Researcher: The target is a cytidine and deoxycytidylate deaminase domain containing protein. The binder is an antibody Fv, with each chain numbered sequentially.
Target sequence: MCQQHISAFVYDKRGRLLSSGQNSYIKTHPLQARIAAEVGEPHKVFLHAEVAALVKCDWDKAHRILVTRYNKQGKPLLAKPCKVCHQIIGMTNIKIVEHT
Starting binder, heavy (H:) and light (L:) chains: VH: EVQLVQSGAEVKKPGASVKVSCKASGYTFTDDVIHWVRQAPGQGLEWMGRIDPDDGETNYAQKFQGRVTMTRDTSISTAYMELSRLRSDDTAVYYCARSPLDYWGQGTLVTVSS VL: QSVLTQPPSVSEAPRQRVTISCSGSSSYMDISVVHWYQQLPGKAPKLLIYYNDQRAAGVSDRFSGSKSGTSASLAISGLQSEDEADYYCAASHIGSPGFVFGGGTKLTVL
All structures and binding effects discussed here are calculated, and only experiments could confirm them. The first design carries H:R50H/L:Y51W/L:I94M, in CDR-H2, CDR-L2 and CDR-L3. How does it compare with the starting template?

Modeller: The combination is computed to be unfavorable, so the template stays. There, H:Arg50 forms a salt bridge with target Asp60, L:Tyr51 packs on target Cys57 and Asp58 and hydrogen-bonds to their backbone, and L:Ile94 packs on target Leu31, Trp59 and Thr92. The model finds no reliable placement for the variant, so its new contacts can't be read, nor can the loss be pinned on one substitution.

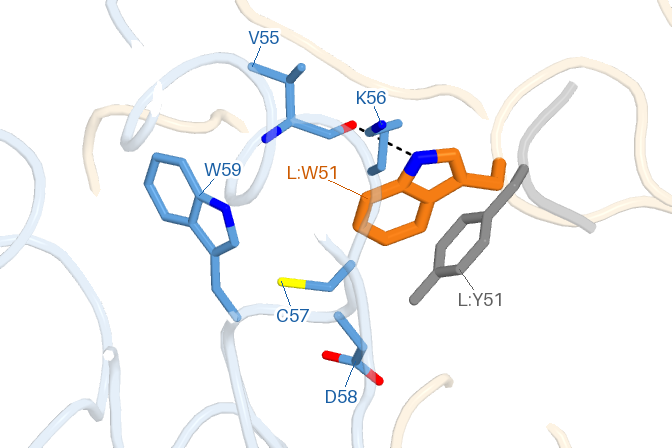
L:Y51W, with the old side chain gray, the new one orange and target Val55, Lys56, Cys57, Asp58 and Trp59 blue. Each close-up shows one of several predicted models, with close polar atoms joined by dashes; the description keeps to bonds found in a majority of the models.

Researcher: Next is H:D32P/L:P97I, one change in CDR-H1 and one in CDR-L3. What happens?

Modeller: This pair is computed to be unfavorable, and the template is unchanged. H:Asp32 makes a salt bridge with target Lys61, while L:Pro97 only grazes target Asp60. Proline carries no charge to offer the lysine, which may contribute, but the variant's pose is unreliable and the two effects aren't separated.

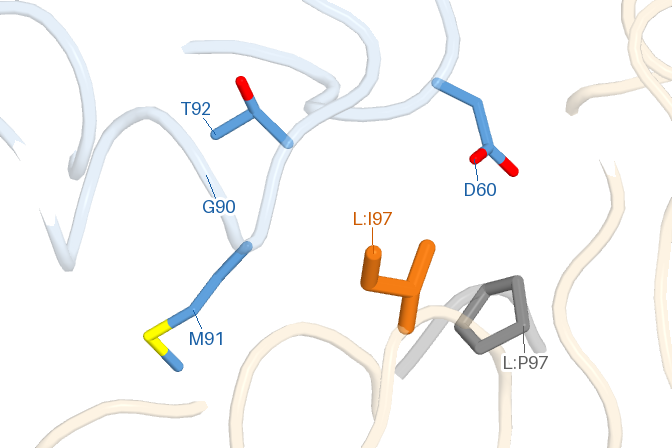
L:P97I beside target Asp60, Gly90, Met91 and Thr92.

Researcher: The following design has two CDR-L1 substitutions, L:S27R/L:V33Q. Where does it land?

Modeller: It is computed to be favorable and becomes the template. L:Ser27 gives a backbone hydrogen bond to target Arg34; L:Arg27 keeps it and packs on that arginine, although two like charges now sit close together. L:Val33 has only slight contact with target Val55, whereas L:Gln33 hydrogen-bonds to that residue's backbone and packs on target Trp59. L:Tyr51 loses its hydrogen bond to Cys57. Glutamine's polar side chain plausibly helps, but the pair is untested separately.

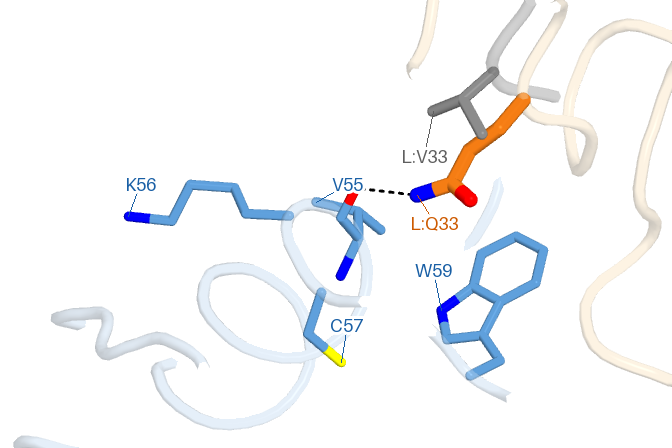
L:V33Q, with target Val55, Lys56, Cys57 and Trp59.

Researcher: From that template, L:D30L/L:Q33A changes CDR-L1 again. Is it any improvement?

Modeller: No, it is computed to be unfavorable; the template holds. L:Asp30 packs on target Pro30 and forms a salt bridge with target Arg34, and L:Gln33 has the contacts just described. Leucine can't pair with a positive charge and alanine can't hydrogen-bond through its side chain, so either loss could matter. The model offers no dependable pose to settle it.

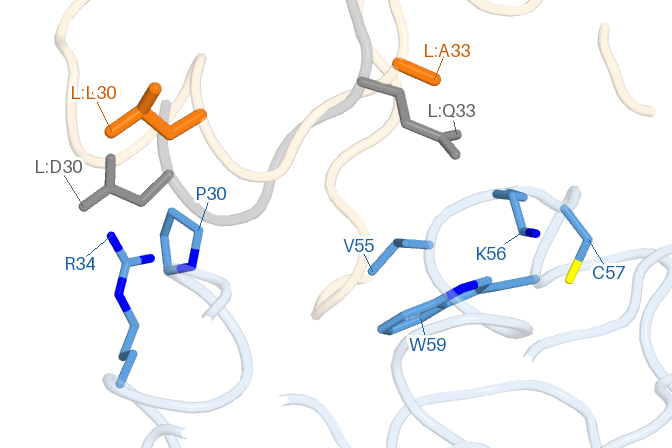
L:D30L and L:Q33A, with target Pro30, Arg34, Val55, Lys56, Cys57 and Trp59.

Researcher: What about H:D31H/H:H35Y in CDR-H1, combined with L:Q33I in CDR-L1?

Modeller: That triple is computed to be strongly unfavorable, and the template remains. H:Asp31 packs on target Arg14 and makes a salt bridge with it, H:His35 hydrogen-bonds to target Asp60, and L:Gln33 holds the backbone of Val55. All three contacts are put at risk together, and the replacements can't be placed with confidence, so the blame is shared.

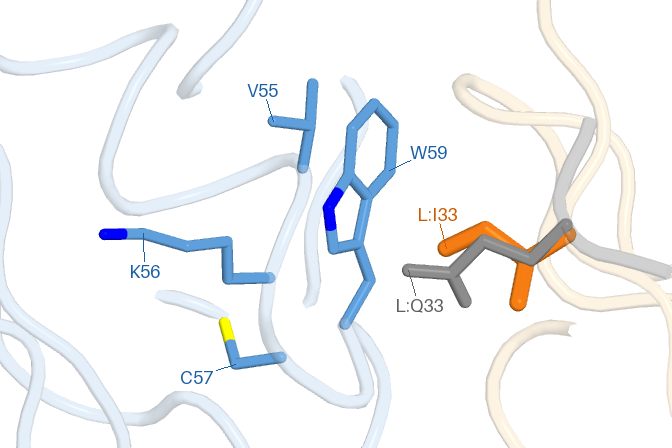
L:Q33I, with target Val55, Lys56, Cys57 and Trp59.

Researcher: Now a single substitution in CDR-H1, H:D31S. How does it fare?

Modeller: It is computed to be unfavorable, so the template carries on. Here the change stands alone: H:Asp31 pairs with positively charged target Arg14, and serine has no charge to replace that attraction. This is the likely reason, though the variant's own pose is uncertain.

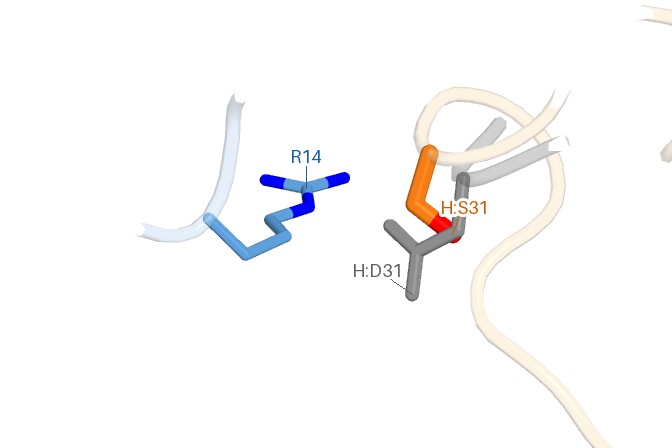
H:D31S, facing target Arg14.

Researcher: And H:D32Y/L:R27S/L:Q33V, which spans CDR-H1 and CDR-L1?

Modeller: It is computed to be strongly unfavorable, and nothing is carried forward. The template has H:Asp32 in a salt bridge with target Lys61, L:Arg27 packed on target Arg34, and L:Gln33 bonded to the Val55 backbone. Tyrosine lacks the aspartate's charge and valine lacks the glutamine's polar group, but no trustworthy pose shows which loss dominates.

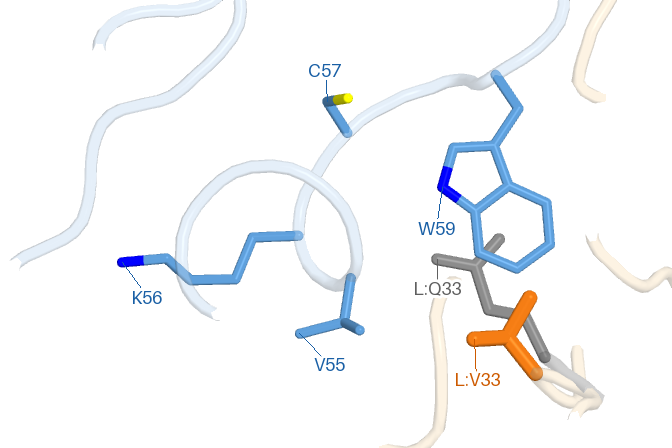
L:Q33V, with target Val55, Lys56, Cys57 and Trp59.

Researcher: Another design pairs H:D31G in CDR-H1 with L:G95I in CDR-L3. What is the result?

Modeller: The pair is computed to be strongly unfavorable; the template stands. Glycine removes the side chain that forms the salt bridge with target Arg14, in keeping with the serine result. L:Gly95 lies near target Met91 with little contact, and the effect of a bulky isoleucine there can't be judged, because the pose isn't dependable.

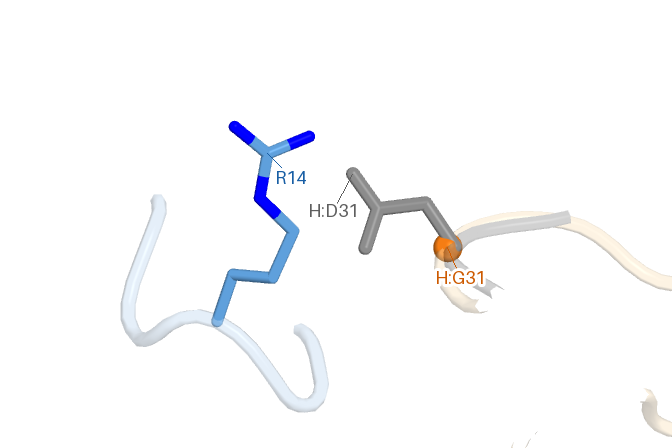
H:D31G, with target Arg14.

Researcher: Then H:V33E/H:S99G/L:R27Y, in CDR-H1, CDR-H3 and CDR-L1?

Modeller: This one is also computed to be strongly unfavorable, leaving the template as it is. H:Val33 packs on target Asp60, and H:Ser99 hydrogen-bonds to target Asp58 and Asp60. A glutamate beside those acids would probably be repelled, and glycine has no side chain to bond with. L:Tyr27 gives up arginine's charge, but its share is unknown, and the variant has no settled pose.

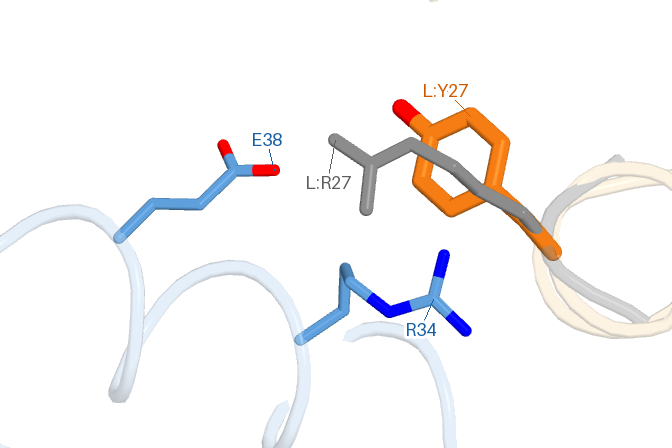
L:R27Y, laid onto the earlier design's pose, with target Arg34 and Glu38.

Researcher: Consider H:T28Y in CDR-H1 with L:I94L in CDR-L3.

Modeller: The pair is computed to be neutral, so the template is retained. H:Thr28 has only slight contact with target Arg14, and H:Tyr28 packs on it. L:Leu94 keeps L:Ile94's packing on target Leu31 and Trp59 but exchanges Thr92 for Met91. Meanwhile, L:Arg27 stops packing on target Arg34. Gains and losses may roughly cancel.

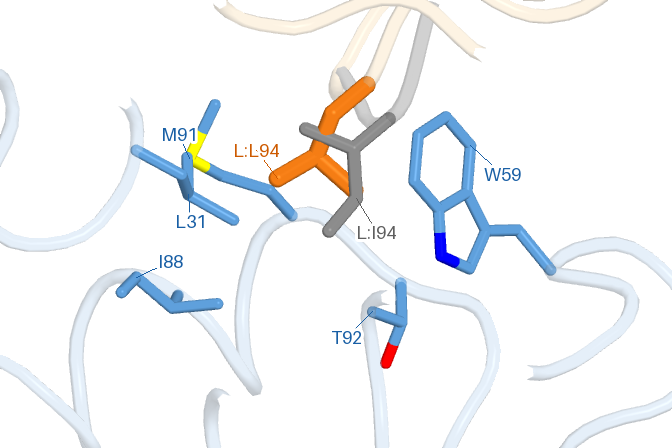
L:I94L, with target Leu31, Trp59, Ile88, Met91 and Thr92.

Researcher: L:I31L is a lone CDR-L1 substitution between two similar residues. Does it matter?

Modeller: It is computed to be strongly favorable and becomes the new template. L:Ile31 packs on target Leu31; L:Leu31 reaches target Ile35 as well, so a better hydrophobic fit is a reasonable inference. Around it, L:Ser26 gains a hydrogen bond to target Arg34 and L:Asp30 packs on that arginine. L:Arg27 loses its backbone hydrogen bond there, along with the close like charge, and H:Asp54 loses its salt bridge with target Lys13.

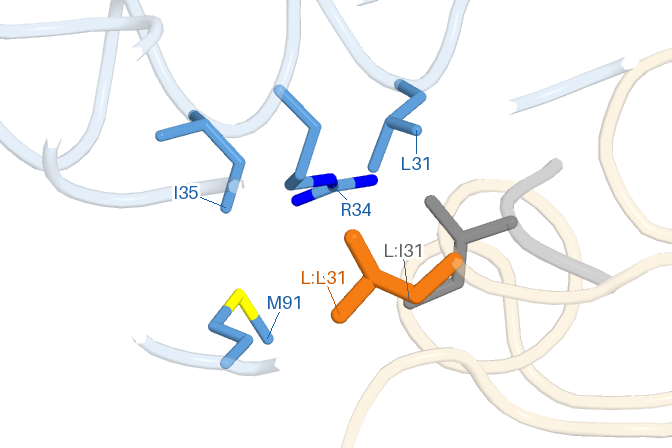
L:I31L, with target Leu31, Arg34, Ile35 and Met91.

Researcher: With that template, what does L:R27D do in CDR-L1?

Modeller: It is computed to be unfavorable, and the template is kept. L:Arg27 now packs on target Arg34 and Glu38 and forms a salt bridge with Glu38. L:Asp27 makes a salt bridge with Arg34 instead, but the packing and the link to Glu38 disappear. One ion pair replaces another, so the lost packing may tip the balance.

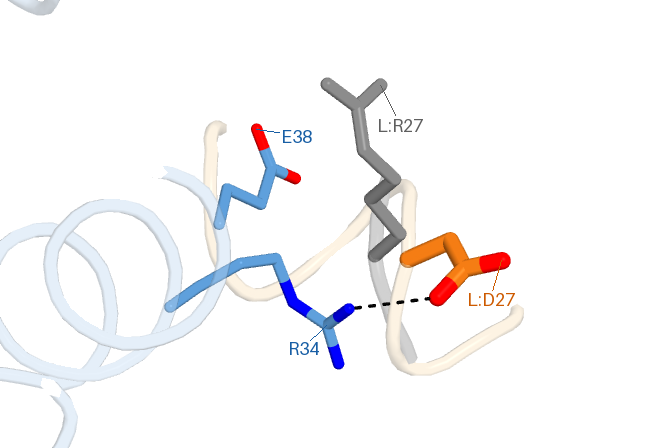
L:R27D, with target Arg34 and Glu38.

Researcher: How about L:Q33P/L:I94Y, in CDR-L1 and CDR-L3?

Modeller: The pair is computed to be strongly unfavorable; the template doesn't change. Neither new side chain keeps a steady target contact, and the whole binder shifts. H:Arg50 and H:Asp52 pick up hydrogen bonds to target Asn93, and H:Thr30 a backbone one to target Lys13. In exchange, H:Asp55 loses its salt bridge with Lys13, H:Ser99 its hydrogen bond to Asp58, and H:Asp31 its packing on target Arg16. Which substitution causes the shift is unclear.

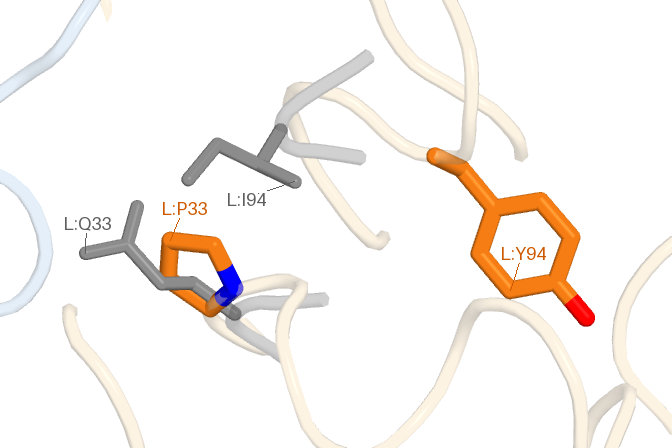
L:Q33P and L:I94Y, with the old binder laid onto the new pose and no target residue close enough to be drawn.

Researcher: L:Q33I now comes up by itself. What does it show?

Modeller: Alone, it is computed to be strongly unfavorable, so the template is untouched. L:Ile33 packs on target Val55 and Trp59 but loses glutamine's hydrogen bond to the Val55 backbone. Isoleucine's nonpolar side chain can't replace that bond, the likeliest reason. L:Arg27 also loses its salt bridge with Glu38 and sits close to the like charge of Arg34.

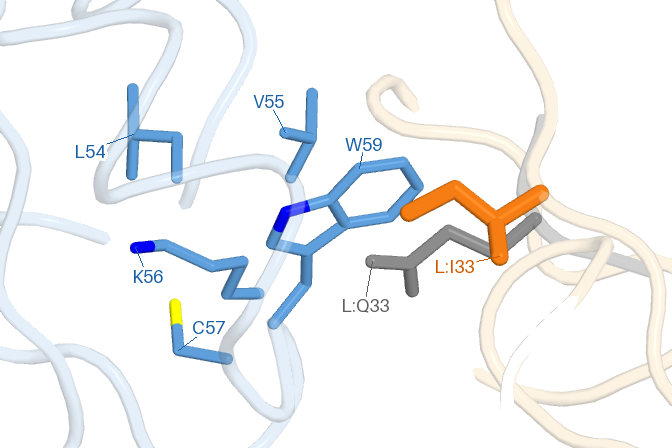
L:Q33I, with target Leu54, Val55, Lys56, Cys57 and Trp59.

Researcher: Next, H:R50N in CDR-H2 joins L:H93Y and L:F99Y at the CDR-L3 end. Better or worse?

Modeller: This triple is computed to be favorable and replaces the template. H:Asn50 trades arginine's salt bridge with target Asp60 for a hydrogen bond. L:Tyr93 and L:Tyr99 make only slight contact, the first near target Trp59 and Met91, the second near Asp58 and Asp60. L:Gly98 gains a backbone hydrogen bond to Asp60, and H:His35 packs on that residue instead of hydrogen-bonding to it. H:Val33 and L:Ile94 each lose some packing. The contacts don't clearly explain the gain, and no substitution can be credited alone.

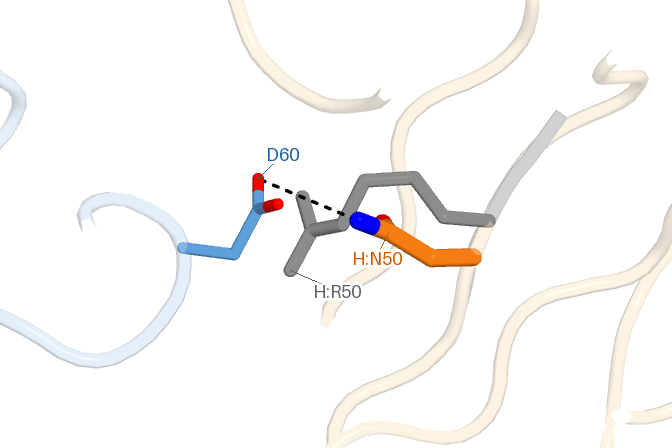
H:R50N, with target Asp60.

Researcher: And L:L31F/L:Y93L/L:G95S, in CDR-L1 and CDR-L3?

Modeller: It is computed to be strongly unfavorable, and the template survives. L:Leu31 packs on target Leu31, Arg34 and Ile35, while L:Tyr93 and L:Gly95 touch the target only lightly. Phenylalanine's larger ring may not suit the space leucine fills, but the pose is unreliable and three changes are mixed.

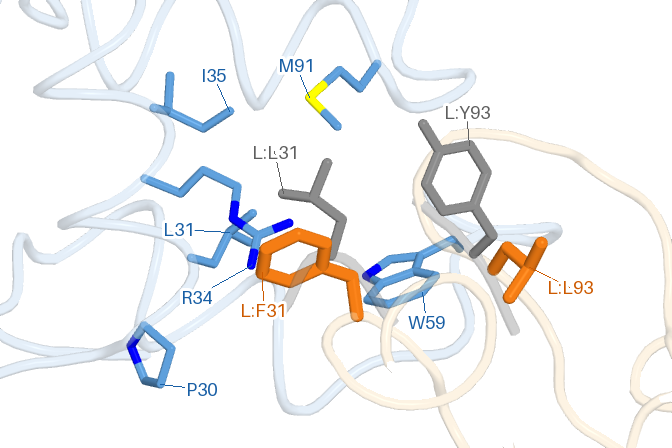
L:L31F and L:Y93L, with target Pro30, Leu31, Arg34, Ile35, Trp59 and Met91.

Researcher: Which design is the overall best?

Modeller: The one carrying L:S27R/L:V33Q, L:I31L and H:R50N/L:H93Y/L:F99Y. Against the starting binder it is computed to be strongly favorable, with a confidently predicted interface.
Best design, heavy and light chains: VH: EVQLVQSGAEVKKPGASVKVSCKASGYTFTDDVIHWVRQAPGQGLEWMGNIDPDDGETNYAQKFQGRVTMTRDTSISTAYMELSRLRSDDTAVYYCARSPLDYWGQGTLVTVSS VL: QSVLTQPPSVSEAPRQRVTISCSGSSRYMDLSQVHWYQQLPGKAPKLLIYYNDQRAAGVSDRFSGSKSGTSASLAISGLQSEDEADYYCAASYIGSPGYVFGGGTKLTVL

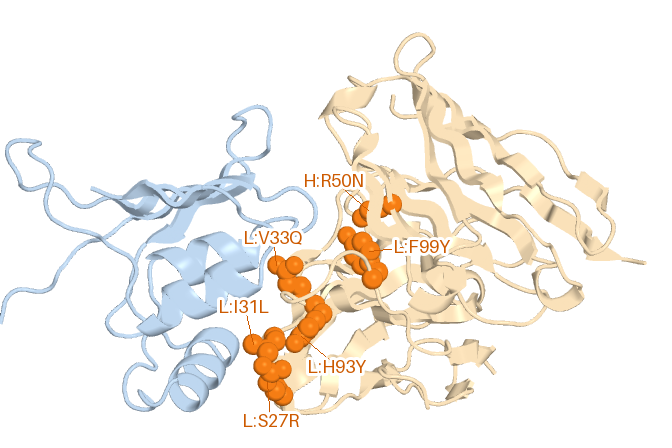
The whole final complex, with the target pale blue, the binder pale orange and the side chains that differ from the start as orange spheres.

Researcher: So what does this target want from a binder?

Modeller: The predictions favor matching its charges. On the heavy chain, acids at 31, 32, 52 and 55 face target Arg14, Arg16, Lys13 and Lys61. Position 31 is the best tested: serine alone is unfavorable, and histidine and glycine fail in combinations. Position 32 looks similar, but only from mixed designs.

Around target Asp58 and Asp60, small polar groups such as H:Ser99 and H:Asn50 fit the model, and adding an acid looks risky.

In CDR-L1, position 33 wants glutamine, whose side chain holds the Val55 backbone. Isoleucine alone is strongly unfavorable, and alanine, valine and proline appear only in losing combinations. Position 31 favors leucine over isoleucine against the target's Leu31 and Ile35; phenylalanine is doubtful. Position 27 favors arginine, near Glu38, over aspartate. L:Asp30 pairs with Arg34 and is best kept.

In CDR-L3, position 94 wants a medium-sized hydrophobic residue: isoleucine works and leucine seems tolerated, while methionine and tyrosine occur only in losing combinations. Keeping L:Tyr51 and L:Gly95 is the cautious choice, since neither has been tested alone.